Designing a nanobody against ribosomal protein S23

A methionine on one of the target's helices offered its flexible, nonpolar side chain to all three binding loops (CDRs) of the starting nanobody. The target was the 30S ribosomal protein S23 from Kosmotoga, or possibly one domain of it. All structures and binding effects described here were computed, and none was measured.

Target sequence: MDYVKDIYEITRNFPNDEKFALTNQLRRAAISIPSNISEGSARKTKRDFCHFLDMARGSLNETVTQLLIAQKLNYISKEYLDNTLEKAERINMMLFKLKKAITQNMINEHQR

Starting nanobody: EVQLVESGGGLVQAGGSLRLSCVASGINVSSNALAWYRQPPGNERDWVATILMGLPIYADSVKGRFTVSRDNAKNTLYLQMNSLEPEDTATYYCWDMDNDIWGQGTLVTVSS

Backbone model:
Amino acid sequence: MDYVKDIYEITRNFPNDEKFALTNQLRRAAISIPSNISEGSARKTKRDFCHFLDMARGSLNETVTQLLIAQKLNYISKEYLDNTLEKAERINMMLFKLKKAITQNMINEHQR
Amino acid sequence: EVQLVESGGGLVQAGGSLRLSCVASGINVSSNALAWYRQPPGNERDWVATILMGLPIYADSVKGRFTVSRDNAKNTLYLQMNSLEPEDTATYYCWDMDNDIWGQGTLVTVSS
């Protein structure tokens, strides 16, 4: 949730003419990250859960691209970008590790 | 330096409950991804539960019986284990996914 909160806070500083463009797209992509995780966790199969985790990673990557654009347009500083991308990489790694954990549990169950 | 210390393990009868604690130092439980793993005797570690982006997520084998939570003021991650079964017998570990740091573990034994 800190990542989504950070994006909402910084996009308040974007030019008003981005309200229905970059600001909206960035906020939508950010919300999709936890939304896909939550949707996947409610699914009946581990395969579906992993699919939603992949979708969450896709949404995360979308925010990374949009933050890079925002920095190139001088809407955010390089320092803010670098700090926020570090948070994004931690989330990416955690999504990957969670997917790996789900897959490993499947393997362990078959070996018992 | 990051340290994780688990506690609350012990011997319990099937159908019973335990609450495990993982006290963190050197990190904030509110901003780091923490997970519970368990290692059954003679087996590999299995993922149990994670809080990711504020969302509690569970392995299928513990859904509905276990609850992961955190207390930011005490910098502590909890695992509430209800309706315990002999198959839940394991050493339970707290894992900091960001720094790849493990606690020492706490033994839970569920007797039939």

Residues are numbered sequentially along each chain, without an antibody numbering scheme. That methionine was the target's M94, part of a hydrophobic patch with I33, I37, F49, I91, L95 and L98, close to the positively charged R90 and K97. Each round mutated the best design so far and was judged against it.

Round 1. I57V, in the binder's CDR2, gave a predicted loss. The isoleucine had rested against the target's I37, F49 and L98, and the variant could not be placed with confidence. Valine is one carbon shorter and may have been unable to span those side chains.

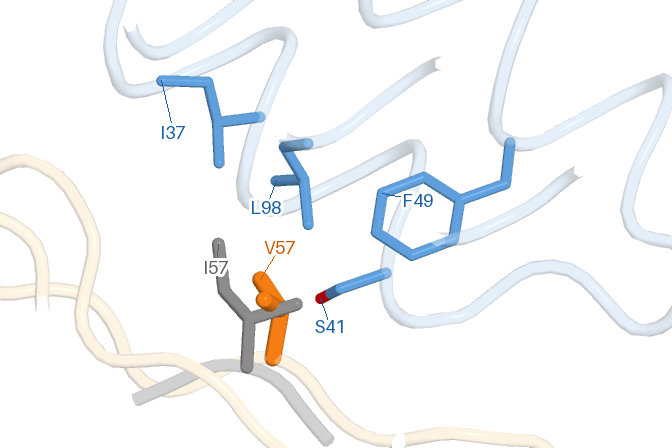
I57V near the target's I37, F49 and L98, with the old side chain in gray, the new one in orange and target residues in blue. The close-ups each come from a single predicted structure, whose polar contacts are dashed; the text counts only contacts that most of the models share.

Round 2. L52F, also in CDR2, was a predicted loss. Leucine had nestled among the target's I37, M94 and L95, whereas the phenylalanine variant had no reliable binding position. Both side chains are hydrophobic, so the flat, rigid ring was probably the wrong shape.

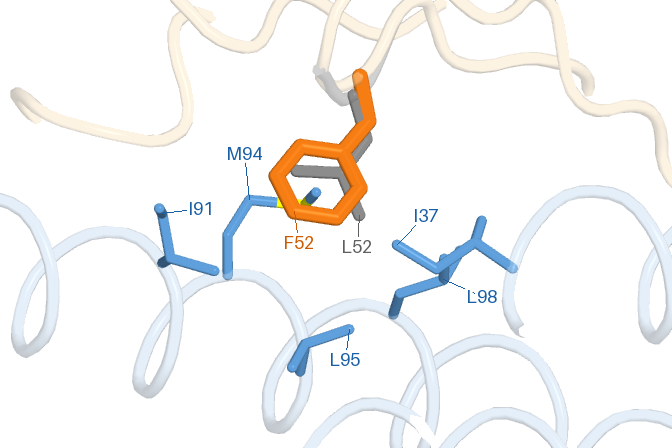
L52F with the target's I37, I91, M94, L95 and L98.

Round 3. Together, S31N in CDR1 and M53R in CDR2 produced a large predicted loss. The serine had only grazed the target's R90, while the methionine had lain against its I33 and I91. No dependable complex emerged. Placing a charge among nonpolar side chains could be costly, but neither mutation was tested alone.

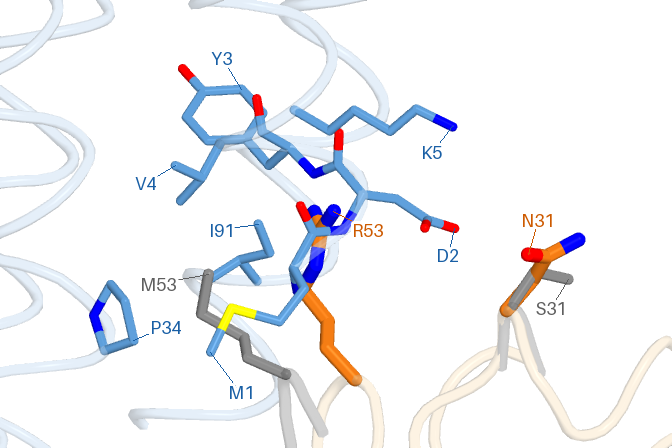
S31N and M53R, laid onto the earlier design's pose, near the target's V4, P34 and I91.

Round 4. A33D, in CDR1, brought a large predicted loss. Alanine had sat directly against the target's M94, and the variant's placement was uncertain. Aspartate is bigger and gives up favorable interactions with water when buried, so it probably suited this close, nonpolar contact poorly.

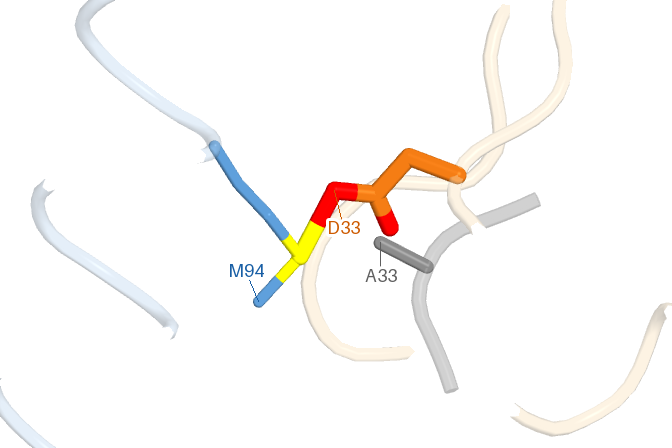
A33D beside the target's M94.

Round 5. With S30F, in CDR1, came a large predicted loss. The serine had made no steady contact with the target, yet the variant lacked a convincing pose. The contacts do not explain this result.

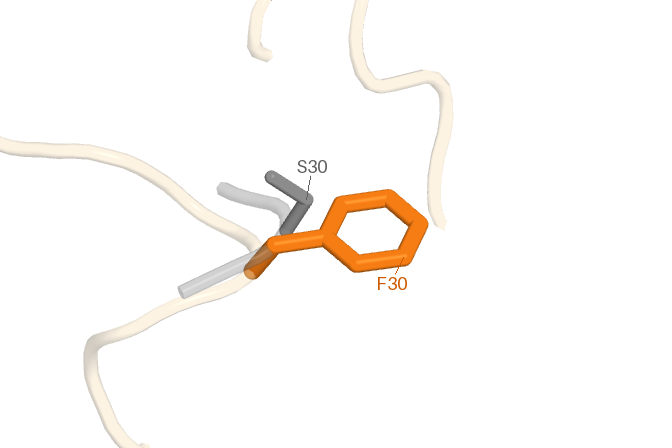
S30F, with no target residue close enough to be drawn.

Round 6. S31I resulted in a predicted loss. The binder's serine had merely brushed the target's R90, and the isoleucine variant could not be reliably positioned. A branched, nonpolar group may be ill-suited to this charged edge, though so faint a contact is thin evidence.

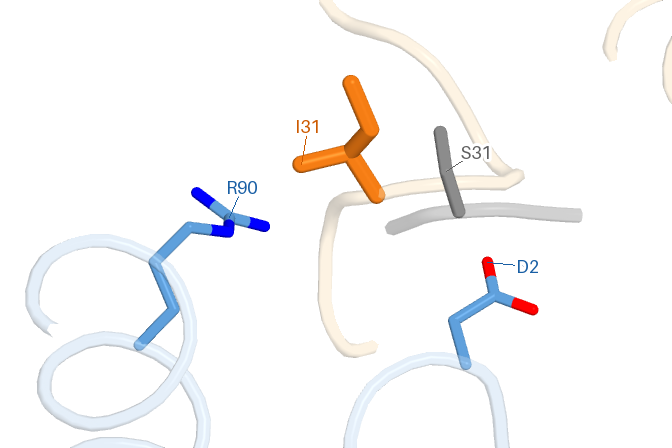
S31I near the target's D2 and R90.

Round 7. I57T led to a predicted loss, with no trustworthy model of the complex. Threonine keeps isoleucine's branching but is shorter and carries a hydroxyl. Taken with round 1, this suggested that the target's I37, F49 and L98 favored isoleucine's full nonpolar reach.

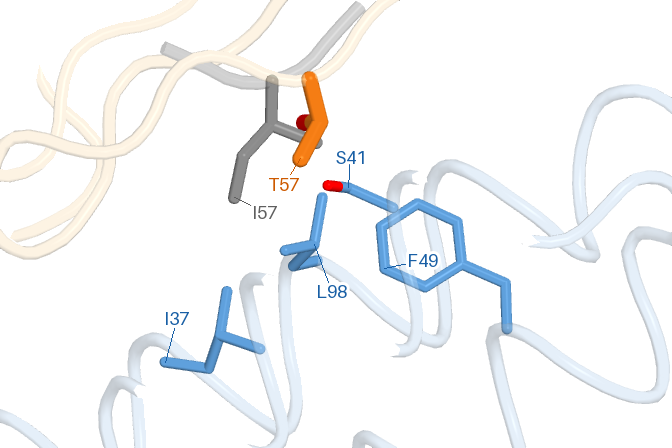
I57T with the target's I37, S41, F49 and L98.

Round 8. For L55E, in CDR2, the outcome was a large predicted loss. Leucine had covered the target's P34 and I37, and the glutamate variant found no well-defined position. Neither of those side chains can pair with a carboxylate, which plausibly left the charge without a partner.

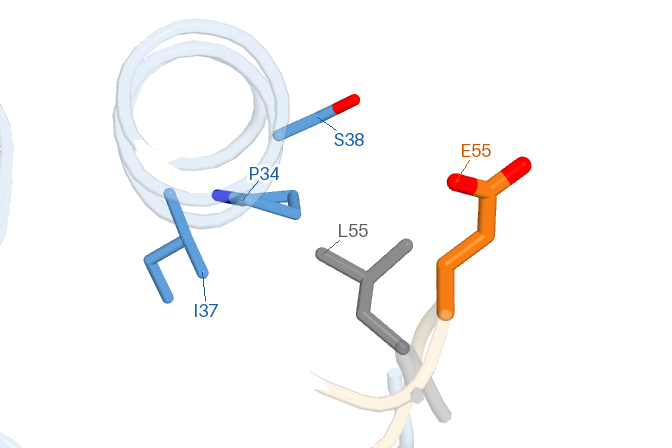
L55E, laid onto the earlier design's pose, near the target's P34, I37 and S38.

Round 9. L55V gave a predicted loss, smaller than that of L55E, and again left the binding position uncertain. Valine preserved the nonpolar character that suits the target's P34 and I37. Its shorter reach may have mattered in this version of the binder.

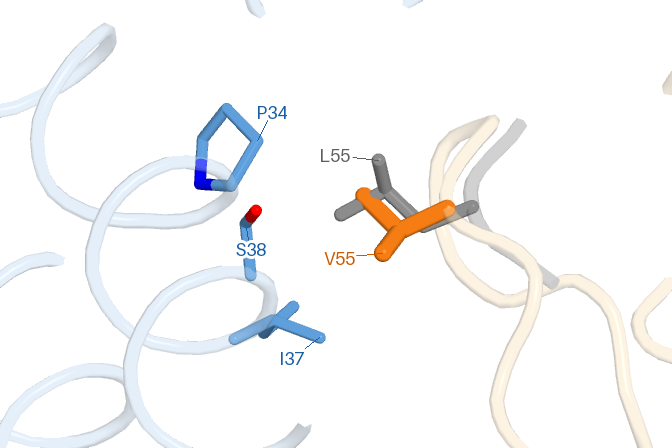
L55V beside the target's P34, I37 and S38.

Round 10. L52V was a predicted loss. The leucine's packing against the target's I37, M94 and L95 gave way to an uncertain pose. Since both a larger and a smaller hydrophobic residue had now fared worse, the site appeared to select for leucine's size and shape.

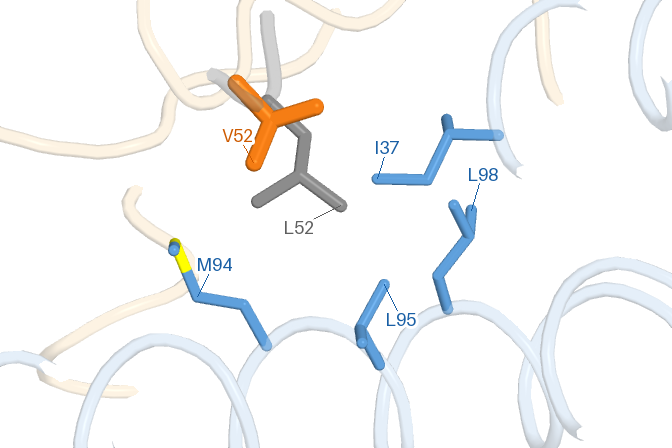
L52V among the target's I37, M94, L95 and L98.

Round 11. Combining A33Y with M53W caused a large predicted loss. Alanine had touched the target's M94, and methionine its I33 and I91, but the double mutant had no credible placement. The bulky rings may have crowded the interface, although their separate effects are unknown.

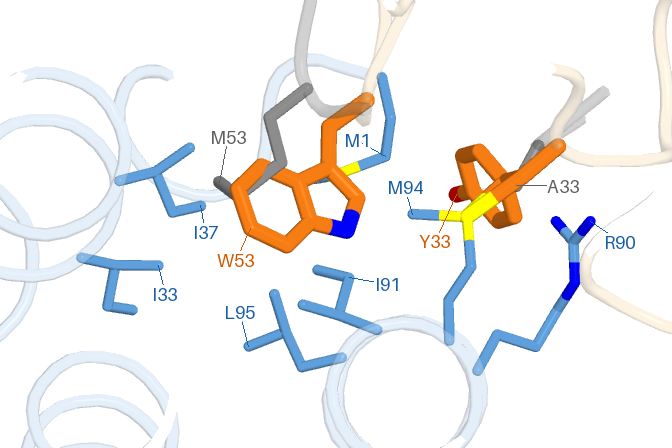
A33Y and M53W near the target's I33, I37, I91 and M94.

Round 12. M53L, on its own, produced a large predicted loss and no reliable complex. Leucine resembles methionine in size and hydrophobicity but is branched. Fitting against the target's I33 and I91 may have required methionine's slender, flexible chain.

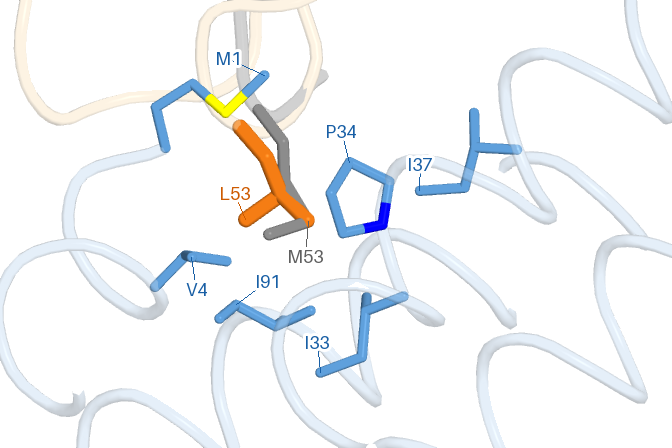
M53L with the target's I33, P34, I37 and I91.

Round 13. D98E, in CDR3, gave a predicted gain. Aspartate had only skimmed the target's R90 and M93, whereas glutamate lay against R90 and formed a salt bridge with it. The extra methylene probably brought the same negative charge within reach. Although the binder's L52 lost contact with the target's L95, D98E was carried forward.

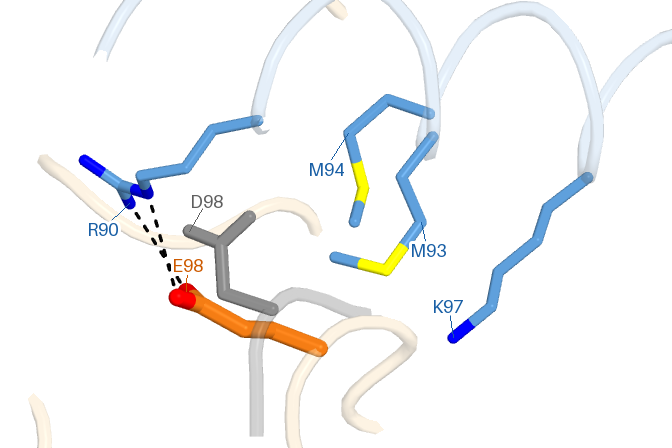
D98E near the target's R90, M93, M94 and K97.

Round 14. N99T, next along CDR3, brought a predicted gain and was kept alongside D98E. Neither asparagine nor threonine touched the target consistently, so the contacts offer no explanation.

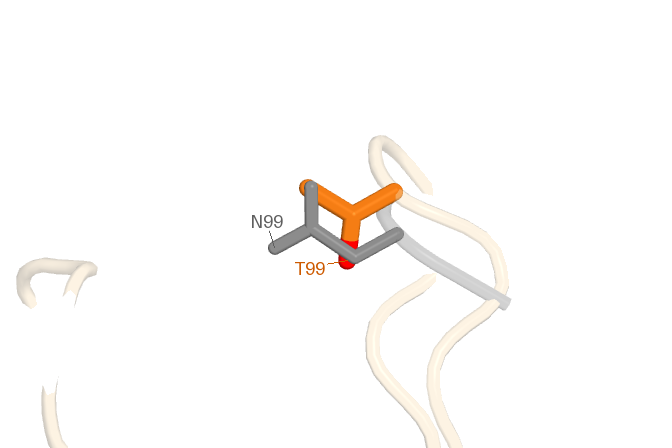
N99T, with no target residue near enough to be shown.

Round 15. L55K resulted in a large predicted loss. Leucine had packed against the target's P34 and I37, and the lysine variant could not be placed reliably. With glutamate also faring badly, this spot seemed to disfavor charge of either sign.

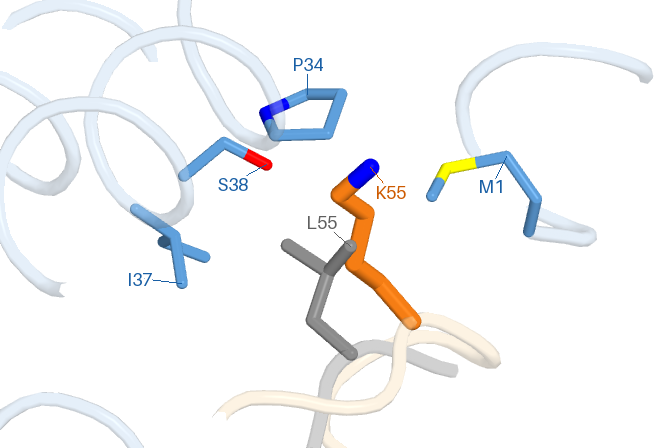
L55K near the target's P34, I37 and S38.

Round 16. Pairing L52Y with I57A led to a large predicted loss. At this stage the leucine had touched the target's I37 and M94, and the isoleucine its I37 and F49. The variant had no dependable pose. A ring at 52 and a shorter side chain at 57 each echoed earlier losses, but their shares here cannot be separated.

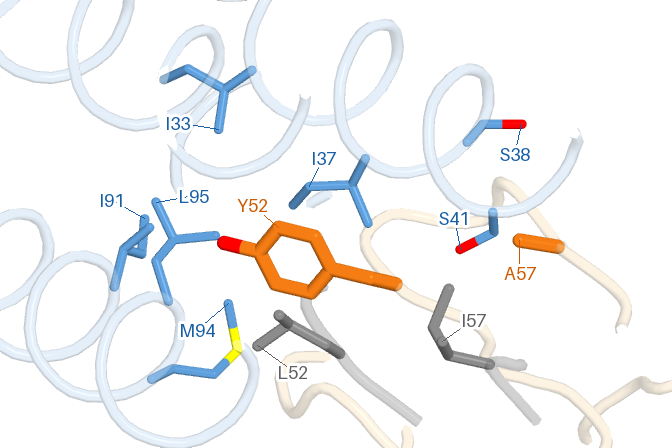
L52Y and I57A near the target's I37, M94 and L95.

Round 17. M97F, in CDR3, was a predicted gain and joined the best design so far. Phenylalanine kept the methionine's packing against the target's M94 and K97, along with the backbone hydrogen bond to K97, and also reached the target's L98. The broader ring probably covered more of the hydrophobic patch.

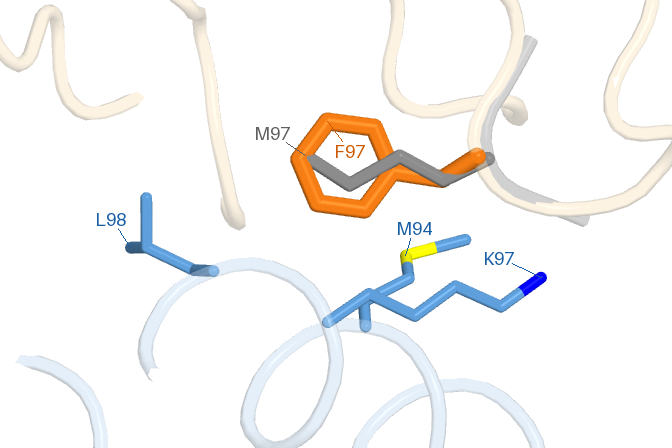
M97F beside the target's M94, K97 and L98.

Round 18. S31G with N32L, both in CDR1, gave a large predicted loss. The serine had lightly touched the target's R90 and M94, and the asparagine M94, while both replacements just grazed R90. The binder's F97 lost the target's L98, I57 picked it up, and M53 gained a backbone hydrogen bond to the target's M1. Removing the polar side chains may have unsettled the loop, but these shifts do not clearly explain so large a drop.

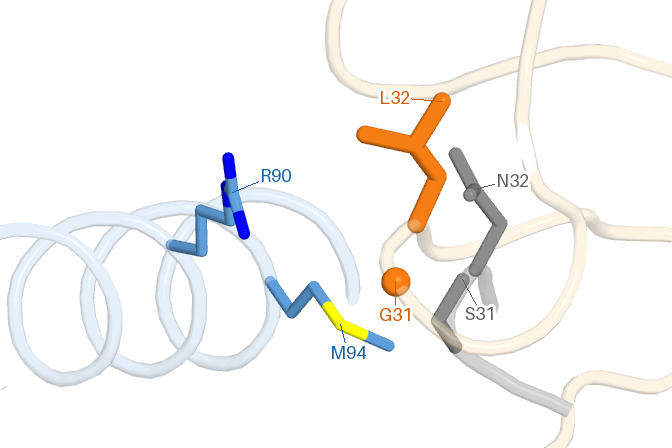
S31G and N32L near the target's R90 and M94.

Round 19. S31E with L55V produced a predicted gain, and both were kept. Where serine had made only glancing contacts, the binder's E31 hydrogen-bonded through its backbone to the target's R90, and the neighboring N32 gained a hydrogen bond to R90 too. V55 held the leucine's contacts with the target's I37 and S38 but gave up P34, which the binder's M53 now touched. The binder's L52 also regained the target's L95. Glutamate plausibly suited the positive surroundings, though it formed no salt bridge. L55V alone had been a predicted loss in the starting design, so its effect may depend on context, and neither mutation can take sole credit.

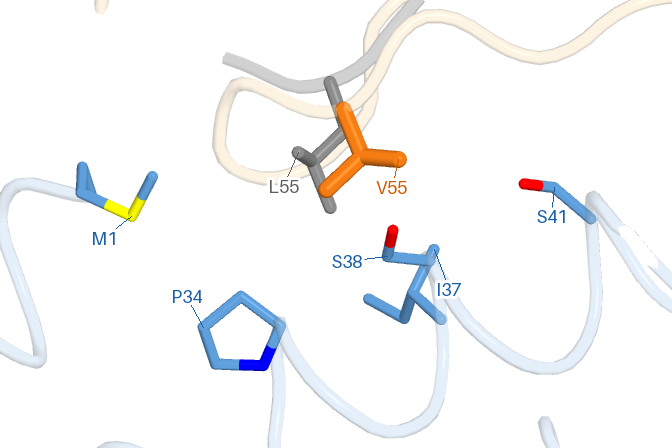
L55V with the target's P34, I37, S38 and S41.

The best design overall came from round 19 and carried S31E, L55V, M97F, D98E and N99T. It had a confidently modelled interface and showed a large predicted gain over the start.

Final nanobody: EVQLVESGGGLVQAGGSLRLSCVASGINVSENALAWYRQPPGNERDWVATILMGVPIYADSVKGRFTVSRDNAKNTLYLQMNSLEPEDTATYYCWDFETDIWGQGTLVTVSS

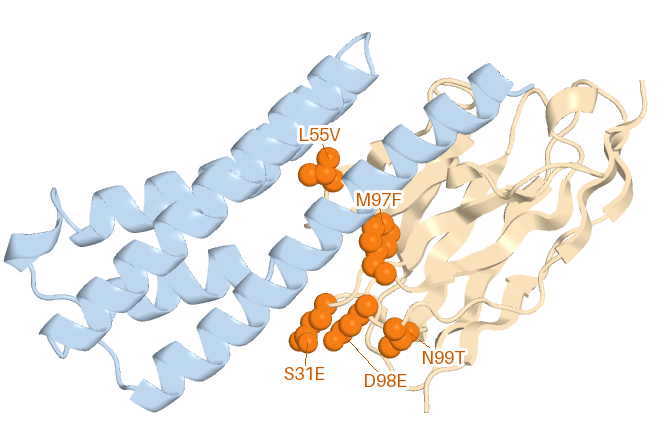
The final complex, with the target in pale blue, the binder in pale orange and the side chains that differ from the start as orange spheres.

The predictions favor a closely fitted nonpolar center. On the binder, that means a small alanine at 33 against the target's M94, leucine at 52 among I37, M94 and L95, flexible methionine at 53 against I33 and I91, and isoleucine at 57 against I37 and F49. Binder position 55 favors a nonpolar residue, with valine succeeding only alongside other mutations, while 97 favors phenylalanine reaching the target's L98.

Around that center, the models favor polar and acidic partners for the target's positive charges. The binder's E31, N32 and E98 engaged R90, its D100 paired with K97, and its D60 with K46. In the framework, W47 covered the target's L98, A101 and I102, and residues 43 to 46 engaged its N108 and R112, though these binder positions were never varied.

The predictions argue against charge at binder positions 33 and 55, rings or valine at 52, shorter side chains at 57, leucine at 53, phenylalanine at 30 and isoleucine at 31. On this hydrophobic patch, they favor matching shape as closely as chemistry.